Minibinder replacements against an Oscillospiraceae helix-turn-helix protein

The target is a helix-turn-helix domain-containing protein from Oscillospiraceae. Its site is a patch of beta strands and adjoining loops, where exposed tyrosines lie among acidic residues, arginines and small polar side chains.

Target sequence: MKVLNEPGVLSRSERFFATPSAMARSLFYYVTRVGHYYYDEQYDFSDRCDVAMQDSHKNFFLIFMRSGTMYFETSQSFSAERGQIALVDCHKPHRFYTDGPGESIWIHFDGANASAFFEQILALRNGRQVFDLAAAGRVEQEMAYIISGLRSAYMSEVDCSQRIYRILCALLFPHQERTGSLANDVIPQAVQFIASHLFEPLSVKRVAQEVNLSPSHFSRLFRSTTGFSPHEYIMLHRIDEAKTLLQSTALSVKEIAFRVGYRSEVNFITAFTDKTGLSPTQFRKNTF

Starting minibinder, 94 residues: SSSSSDRLSLSELRRELRRAYRQFVSDLWEAARSGGSGRADRFARAYRRFMSRVDRLIRRASPSDRSRLLRRVRVLLRKAIVSLDFILDLARRS

Backbone model:
């Protein structure tokens, strides 16, 4: 549907609405609005969220800039340029504006877990809401498919949910073409090395050296690819092995601690309890 | 004393203006959050800082690019007025 009478939005722009089913609201990621907009410098939209409105607007907003610059004001000020993606929580006050010609595609989406996804993305990106081109190419393609589906007046809610999920995962674990190629070579090698040395003294520096990267570069690449820091990854896998030993052997908690690479029974018990919610002794008794 | 070696291309001018403007709006948000009796002075300092950077860009622009730069600056200043209104309204609601 062509857009008319929106200041700063050119007449060739399109916007489509969708009303999610009860099942989609319960189980899926879904869209409520999607669009393909062309702008001039007059575009300036704000929502101060000062009125309780139950509409398709109070959800999450994802935008890919094909050209020009979009400025955003939320709890912070930022901008997205050609090839960049921005993600915005529209439950809170927000403003979007241009300073010249531009083109974007965008979706408004929600889901039972959409808030949790948004918060995790921001946490891993240190609060940054703008994402670079290497991760953006696949995201743009998925967004374009969703928009095309609504333009044709047909869209499978299952397919839409799968595409939104892929978009959210791409934002959570950003893929850069050069970094992604390096990750394909490096991360499996690092995981193999960790697995082979899991129960030895094993530092992030040692693993980084094995794959010929600096510790800081390796840690960023590892987290972006696996979702864990290398240190956290090692600890979680040691805890998993400890669970197996607790359930399948009669070894003491002290013996298990040392077998899985801890130098202190107290440190092991603390870490195990923190990660599982049960002490090792309690875990052994609660076998299911 | 601008020389041809000191000049920026139009694309470089646009990029530098965008960076200056983003910093300007960020400074406005910070000034509003800080509050207190010095808020107006902090707004004025942010504006002066932005306009100083604009002046340096104008000096490094070709004569034909200067008018384009100034037109863009006027647009951005209008947007900054709306930014200030938006920021102050949100500050009153907290």

All structures and effects described here are computed predictions, plausible but never checked by measurement.

The starting binder meets the site with helices 1 and 3. On helix 1, Tyr21 rests against target Tyr71 and Tyr97, while helix 3 stretches from target Asp99, past Arg95, to Arg48. Replacements are always in the binder. Each mutant is made from and compared with the current lead, initially the starting design.

With p.Lys79Arg + p.Arg93Tyr, both on helix 3, predicted affinity falls sharply. In the current lead, binder Lys79 hydrogen-bonds to the backbone of target Glu41 and Tyr43, forms a salt bridge with Asp44 and lies against Tyr97, while its own backbone bonds to target Arg95. Binder Arg93 engages target Asp50 and the backbone of Arg48. The mutant cannot be placed reliably on the target, and the effects of its two replacements cannot be separated.

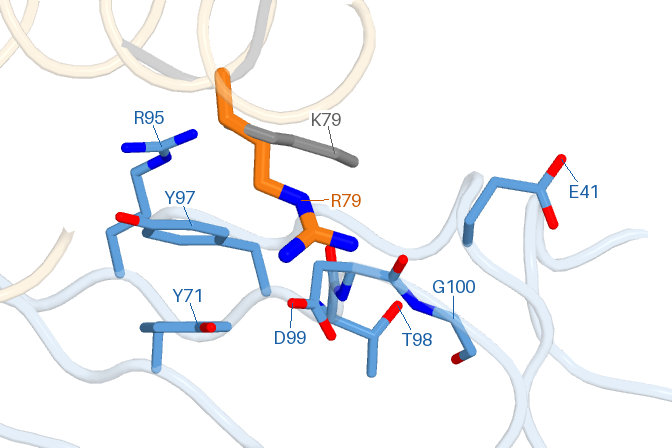
p.Lys79Arg overlaid on the earlier pose, with the old side chain gray, the new one orange and target residues, including Glu41, Arg95 and Tyr97, blue. Each close-up shows one of several predicted models, with close polar atoms joined by dashes; the discussion ignores those that don't recur across predictions.

The helix 3 mutant p.Asp89Asn is less likely to bind, by the model. Binder Asp89 forms a salt bridge with target Arg48. Asparagine is similar in size but neutral, and it only grazes target Thr226 in a shifted pose, where binder Arg72 also loses its bond to the backbone of target Asp99. The charge pair may help hold the helix in position.

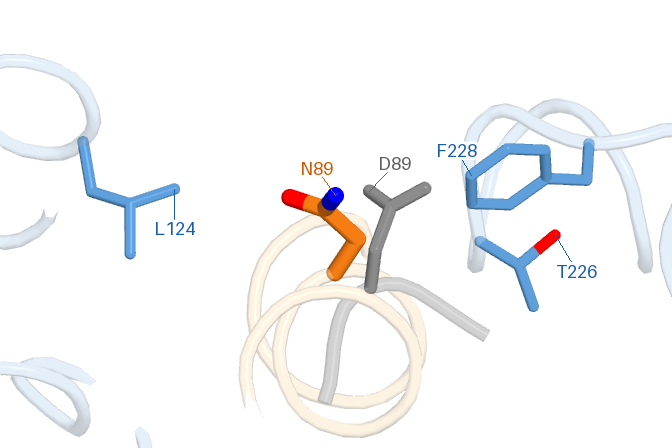
p.Asp89Asn near target Leu124, Thr226 and Phe228, with the old binder overlaid on the new pose.

On helix 1, p.Arg18Gln leaves predicted affinity about level. Binder Arg18 lies against target Thr69 and forms a salt bridge with Glu81, whereas glutamine makes a hydrogen bond to Thr69. The salt bridge seems dispensable, or the new bond makes up for it. The replacement is not kept.

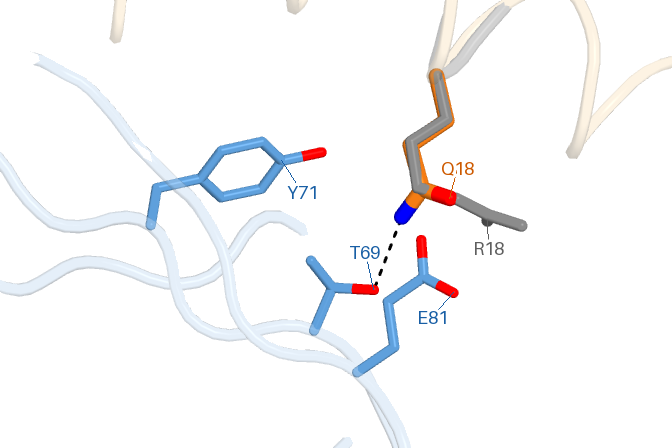
p.Arg18Gln near target Thr69, Tyr71 and Glu81, with the old binder overlaid on the new pose.

With p.Val82Arg, on helix 3, predicted affinity rises. Valine rests against target Arg95, while the longer arginine lies along target Asp44 and forms a salt bridge with it. Binder Arg93 also settles against target Arg48. These gains apparently outweigh the positive charge now close to target Arg95 and a lost salt bridge between binder Asp85 and target Arg48. This mutant becomes the current lead.

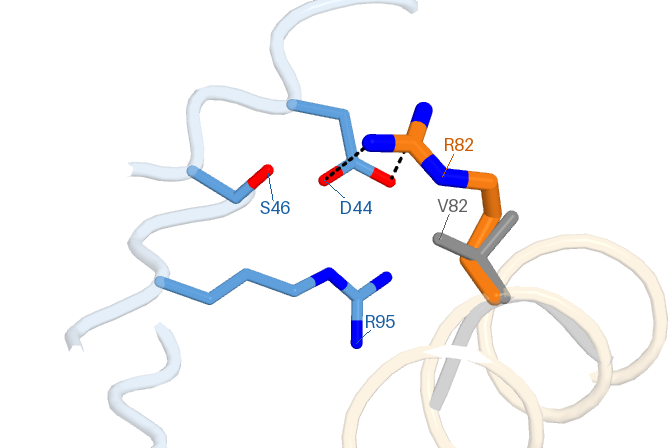
p.Val82Arg with target Asp44, Ser46 and Arg95.

One position along, p.Ser83Gln makes the design far less likely to bind, by the model. Binder Ser83 hydrogen-bonds to target Glu73 and Arg95, and with glutamine no dependable pose emerges. Glutamine can also make hydrogen bonds, so the likely difficulty is its length where the helix runs close to the strands.

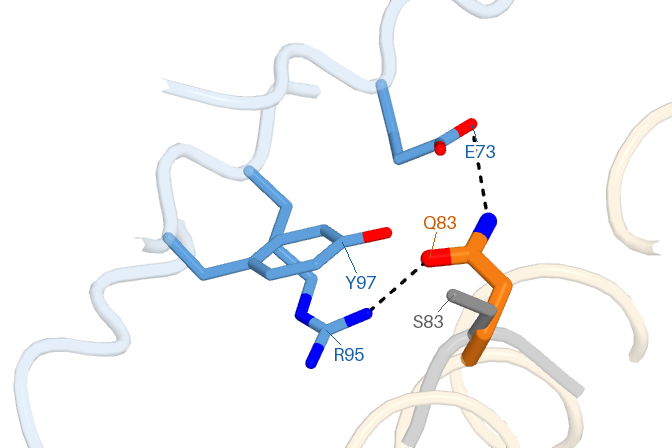
p.Ser83Gln with target Glu73, Arg95 and Tyr97.

For p.Ser26Glu, on helix 1, predicted affinity is essentially unchanged. Serine and glutamate alike only brush target Ser77, so the added charge appears to find no partner at this edge of the interface. The current lead keeps serine.

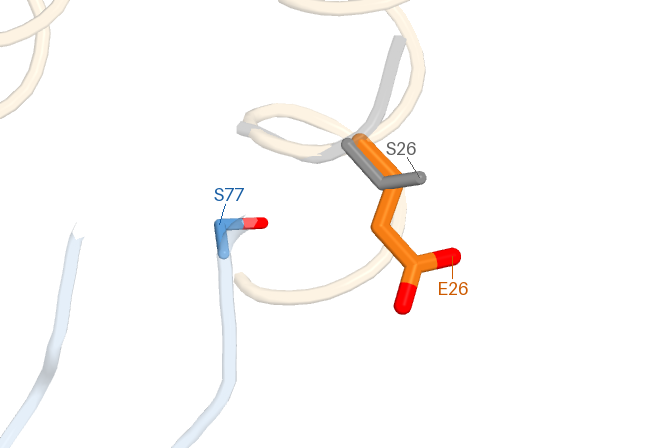
p.Ser26Glu beside target Ser77.

The pair p.Val25Trp + p.Lys79Thr brings a large fall in predicted affinity. Binder Val25, on helix 1, lightly touches target Glu73, Ser77 and Tyr97, and the mutant has no reliable placement. Tryptophan may crowd that space, and threonine is probably too short to reach the target backbone that lysine bonds to. Either or both could be responsible.

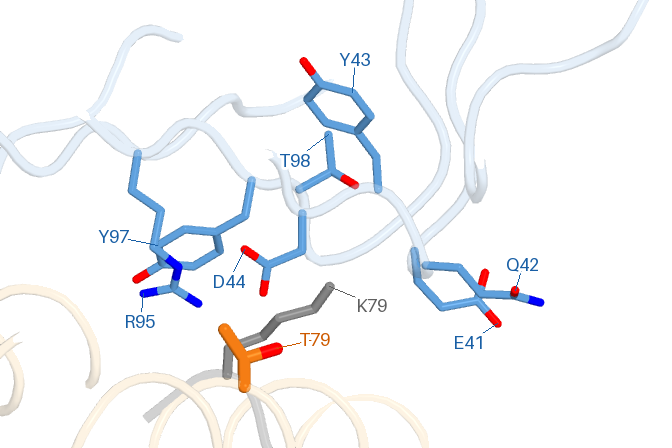
p.Lys79Thr overlaid on the earlier pose, with target residues including Glu41, Tyr43, Asp44 and Tyr97.

With p.Lys79Met alone, predicted affinity falls steeply, and no trustworthy complex results. Methionine is long and flexible like lysine, but it cannot donate hydrogen bonds to the backbone of target Glu41 and Tyr43 or offer a charge to Asp44. This suggests that the position depends on lysine's ammonium tip, and that contact with target Tyr97 is not enough.

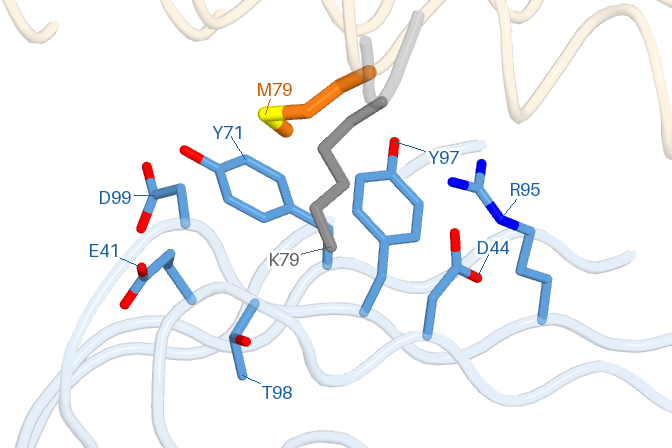
p.Lys79Met with target residues including Glu41, Asp44, Arg95 and Tyr97.

The mutant p.Leu76Glu is much less likely to bind, by the model. Binder Leu76, on helix 3, sits against target Asp99, and the glutamate version finds no convincing pose. A plausible reason is that it puts one carboxylate beside another while removing nonpolar surface near the target's tyrosines.

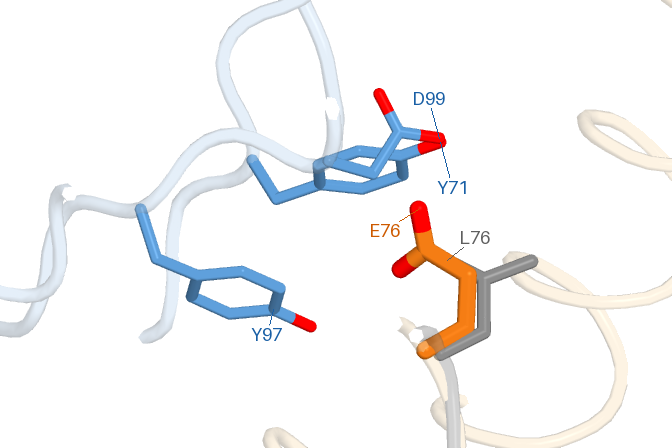
p.Leu76Glu overlaid on the earlier pose, with target Tyr71, Tyr97 and Asp99.

After p.Asp89Ala, predicted affinity falls a long way. Alanine still touches target Arg48 but cannot form aspartate's salt bridge. The pose shifts, and binder Arg93 no longer lies against that arginine. As with asparagine, the missing negative charge is the likely cause.

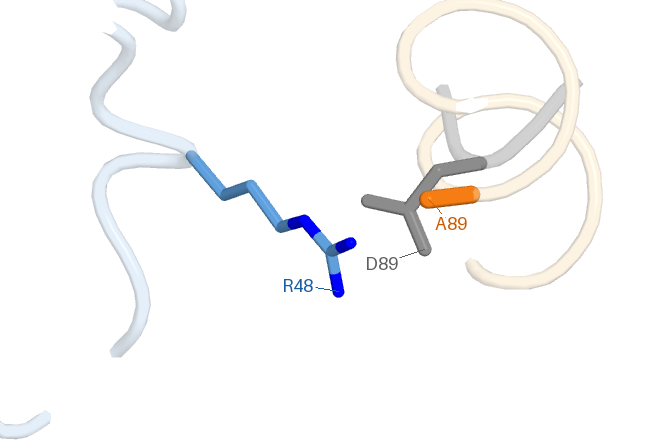
p.Asp89Ala beside target Arg48.

With p.Arg22Ser, on helix 1, the design is about as likely to bind as before, by the model. Binder Arg22 has a hydrogen bond to target Ser79 and a salt bridge with Glu81, and serine makes no lasting contact. Exposed polar pairs often add little because water competes for them, which may apply here. The current lead is unchanged.

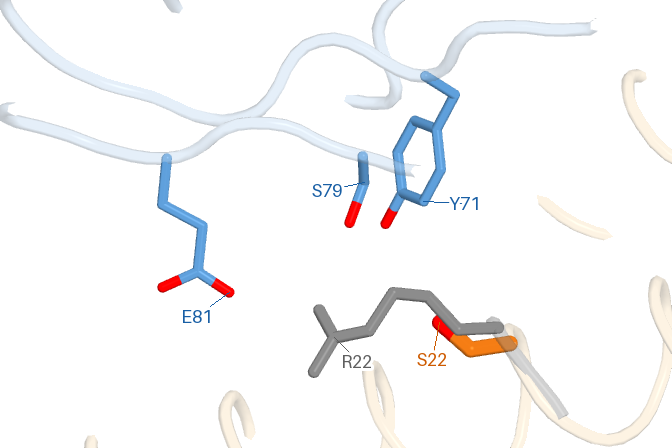
p.Arg22Ser with target Tyr71, Ser79 and Glu81.

Under p.Ser26Gln, predicted affinity holds roughly steady. Serine's faint touch on target Ser77 gives way to no consistent contact, and binder Val75 slips off target Asp99 at no evident cost. Together with the glutamate result, this suggests that position 26 contributes little. Serine stays.

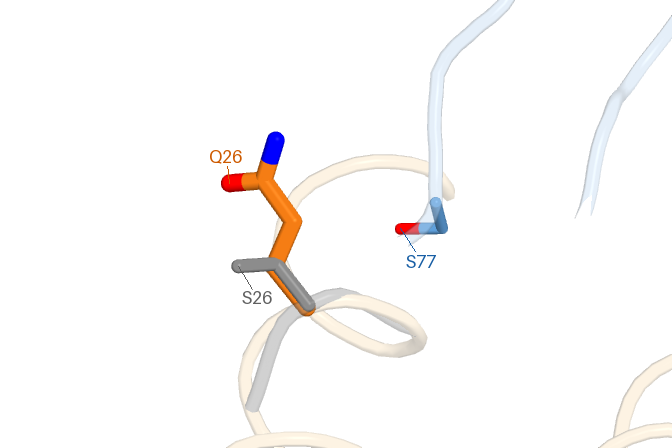
p.Ser26Gln beside target Ser77.

The pair p.Trp29Tyr + p.Arg72Gln brings a rise in predicted affinity. On helix 1 of the current lead, Trp29 lies against target Glu73 and Ser75. Tyrosine lies against Ser75 and Gln76 and adds a hydrogen bond to the backbone of target Thr74. On helix 3, Gln72 makes a hydrogen bond to target Asp99 in place of arginine's salt bridge, packing and backbone bond.

Elsewhere, binder Val25 gains contact with target Ser77 and binder Leu76 with target Tyr71, while binder Phe86 leaves target Ser46. The smaller side chains may let the helices seat more closely, though neither replacement can be credited alone. Both are carried into the current lead.

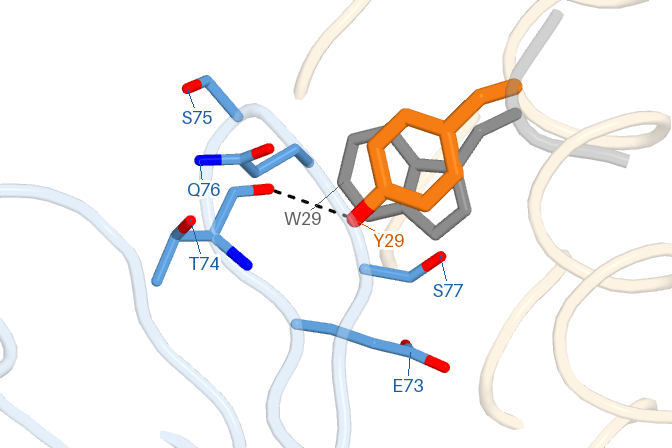
p.Trp29Tyr with target Glu73, Thr74, Ser75, Gln76 and Ser77.

With p.Asp89Gln, predicted affinity falls heavily. The salt bridge to target Arg48 disappears, and in a shifted pose glutamine merely skims target Tyr233. Binder Arg93 also loses its salt bridge with target Asp50. Neutral side chains of three different sizes all move the binder, which points to charge as the important feature.

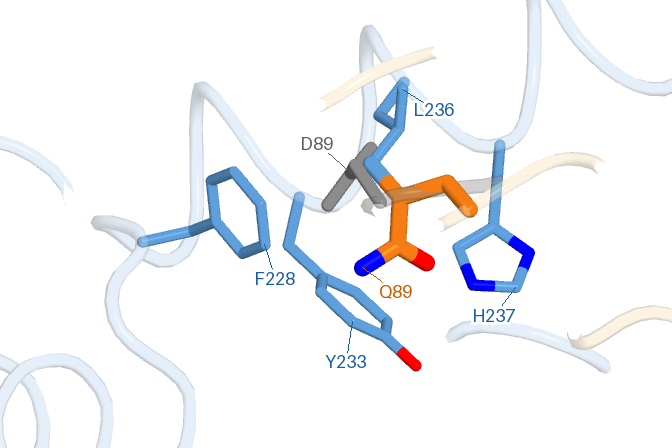
p.Asp89Gln near target Phe228, Tyr233, Leu236 and His237, with the old binder overlaid on the new pose.

The mutant p.Val25Thr + p.Arg93Tyr is less likely to bind, by the model. Threonine turns valine's packing against target Ser77 into a hydrogen bond. Tyr93 has no stable contact, whereas arginine engages target Arg48 and pairs with Asp50. That loss is the more obvious explanation, and it fits the earlier mutant carrying Tyr93, but neither isolates it. Both replacements are dropped.

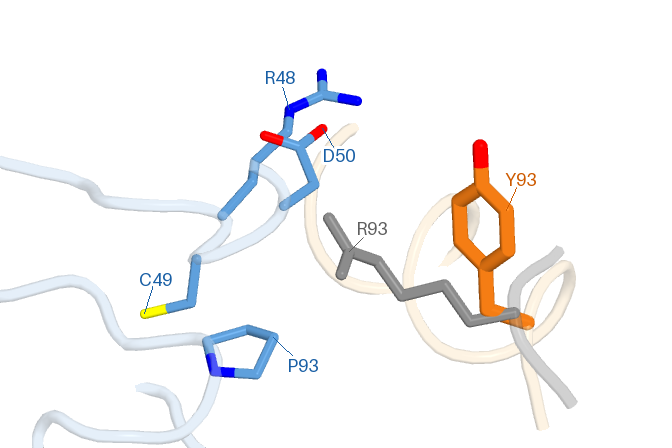
p.Arg93Tyr with target Arg48, Cys49, Asp50 and Pro93.

With p.Met51Gln, on helix 2, predicted affinity rises. Neither side chain makes a steady contact with the target, so the contacts do not explain the gain. An indirect effect through the binder's own fold is possible. The replacement is kept.

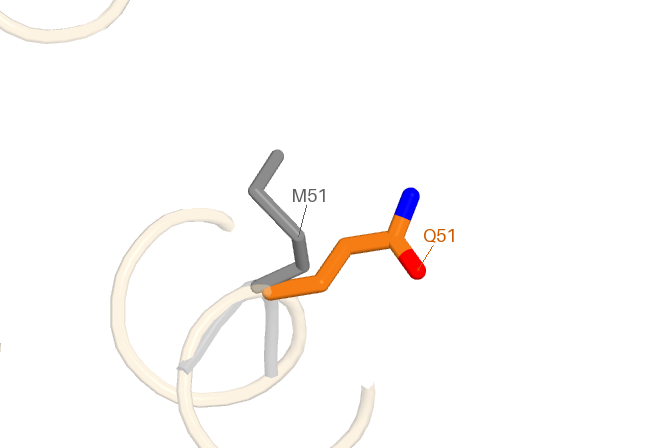
p.Met51Gln, with no target residue near enough to be drawn.

The best design overall carries p.Trp29Tyr + p.Met51Gln + p.Arg72Gln + p.Val82Arg. Its predicted affinity is far above that of the starting design, and its interface is modelled with confidence.

Final sequence: SSSSSDRLSLSELRRELRRAYRQFVSDLYEAARSGGSGRADRFARAYRRFQSRVDRLIRRASPSDRSRLLRQVRVLLRKAIRSLDFILDLARRS

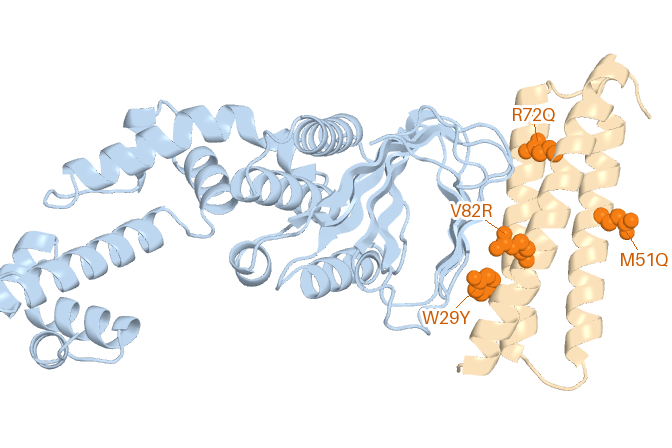
The whole final complex, with the target pale blue, the binder pale orange and the side chains that differ from the start as orange spheres.

Against this target, the predictions favor a binder anchored by helix 3. They call for lysine at 79 to reach the backbone of target Glu41 and Tyr43, a small hydrogen-bonding serine at 83 for target Glu73 and Arg95, and a nonpolar side chain such as leucine at 76. Arginine is preferred to valine at 82, and in the final complex it holds the salt bridge to target Asp44 that binder Lys79 no longer makes. Aspartate is favored at 89 beside target Arg48, although the final complex shows only packing there. Arginine at 93 probably helps by pairing with target Asp50.

Binder Tyr21 and Phe86 supply aromatic packing, though no replacement tests them. Tyr29 and Gln72 are favored as a pair, and Gln51 for reasons the interface does not reveal. Binder positions 18, 22 and 26 tolerate the polar replacements tried. The predictions argue against neutralizing position 89, replacing the lysine at 79, lengthening 83 to glutamine, or placing an acid at 76 next to target Asp99.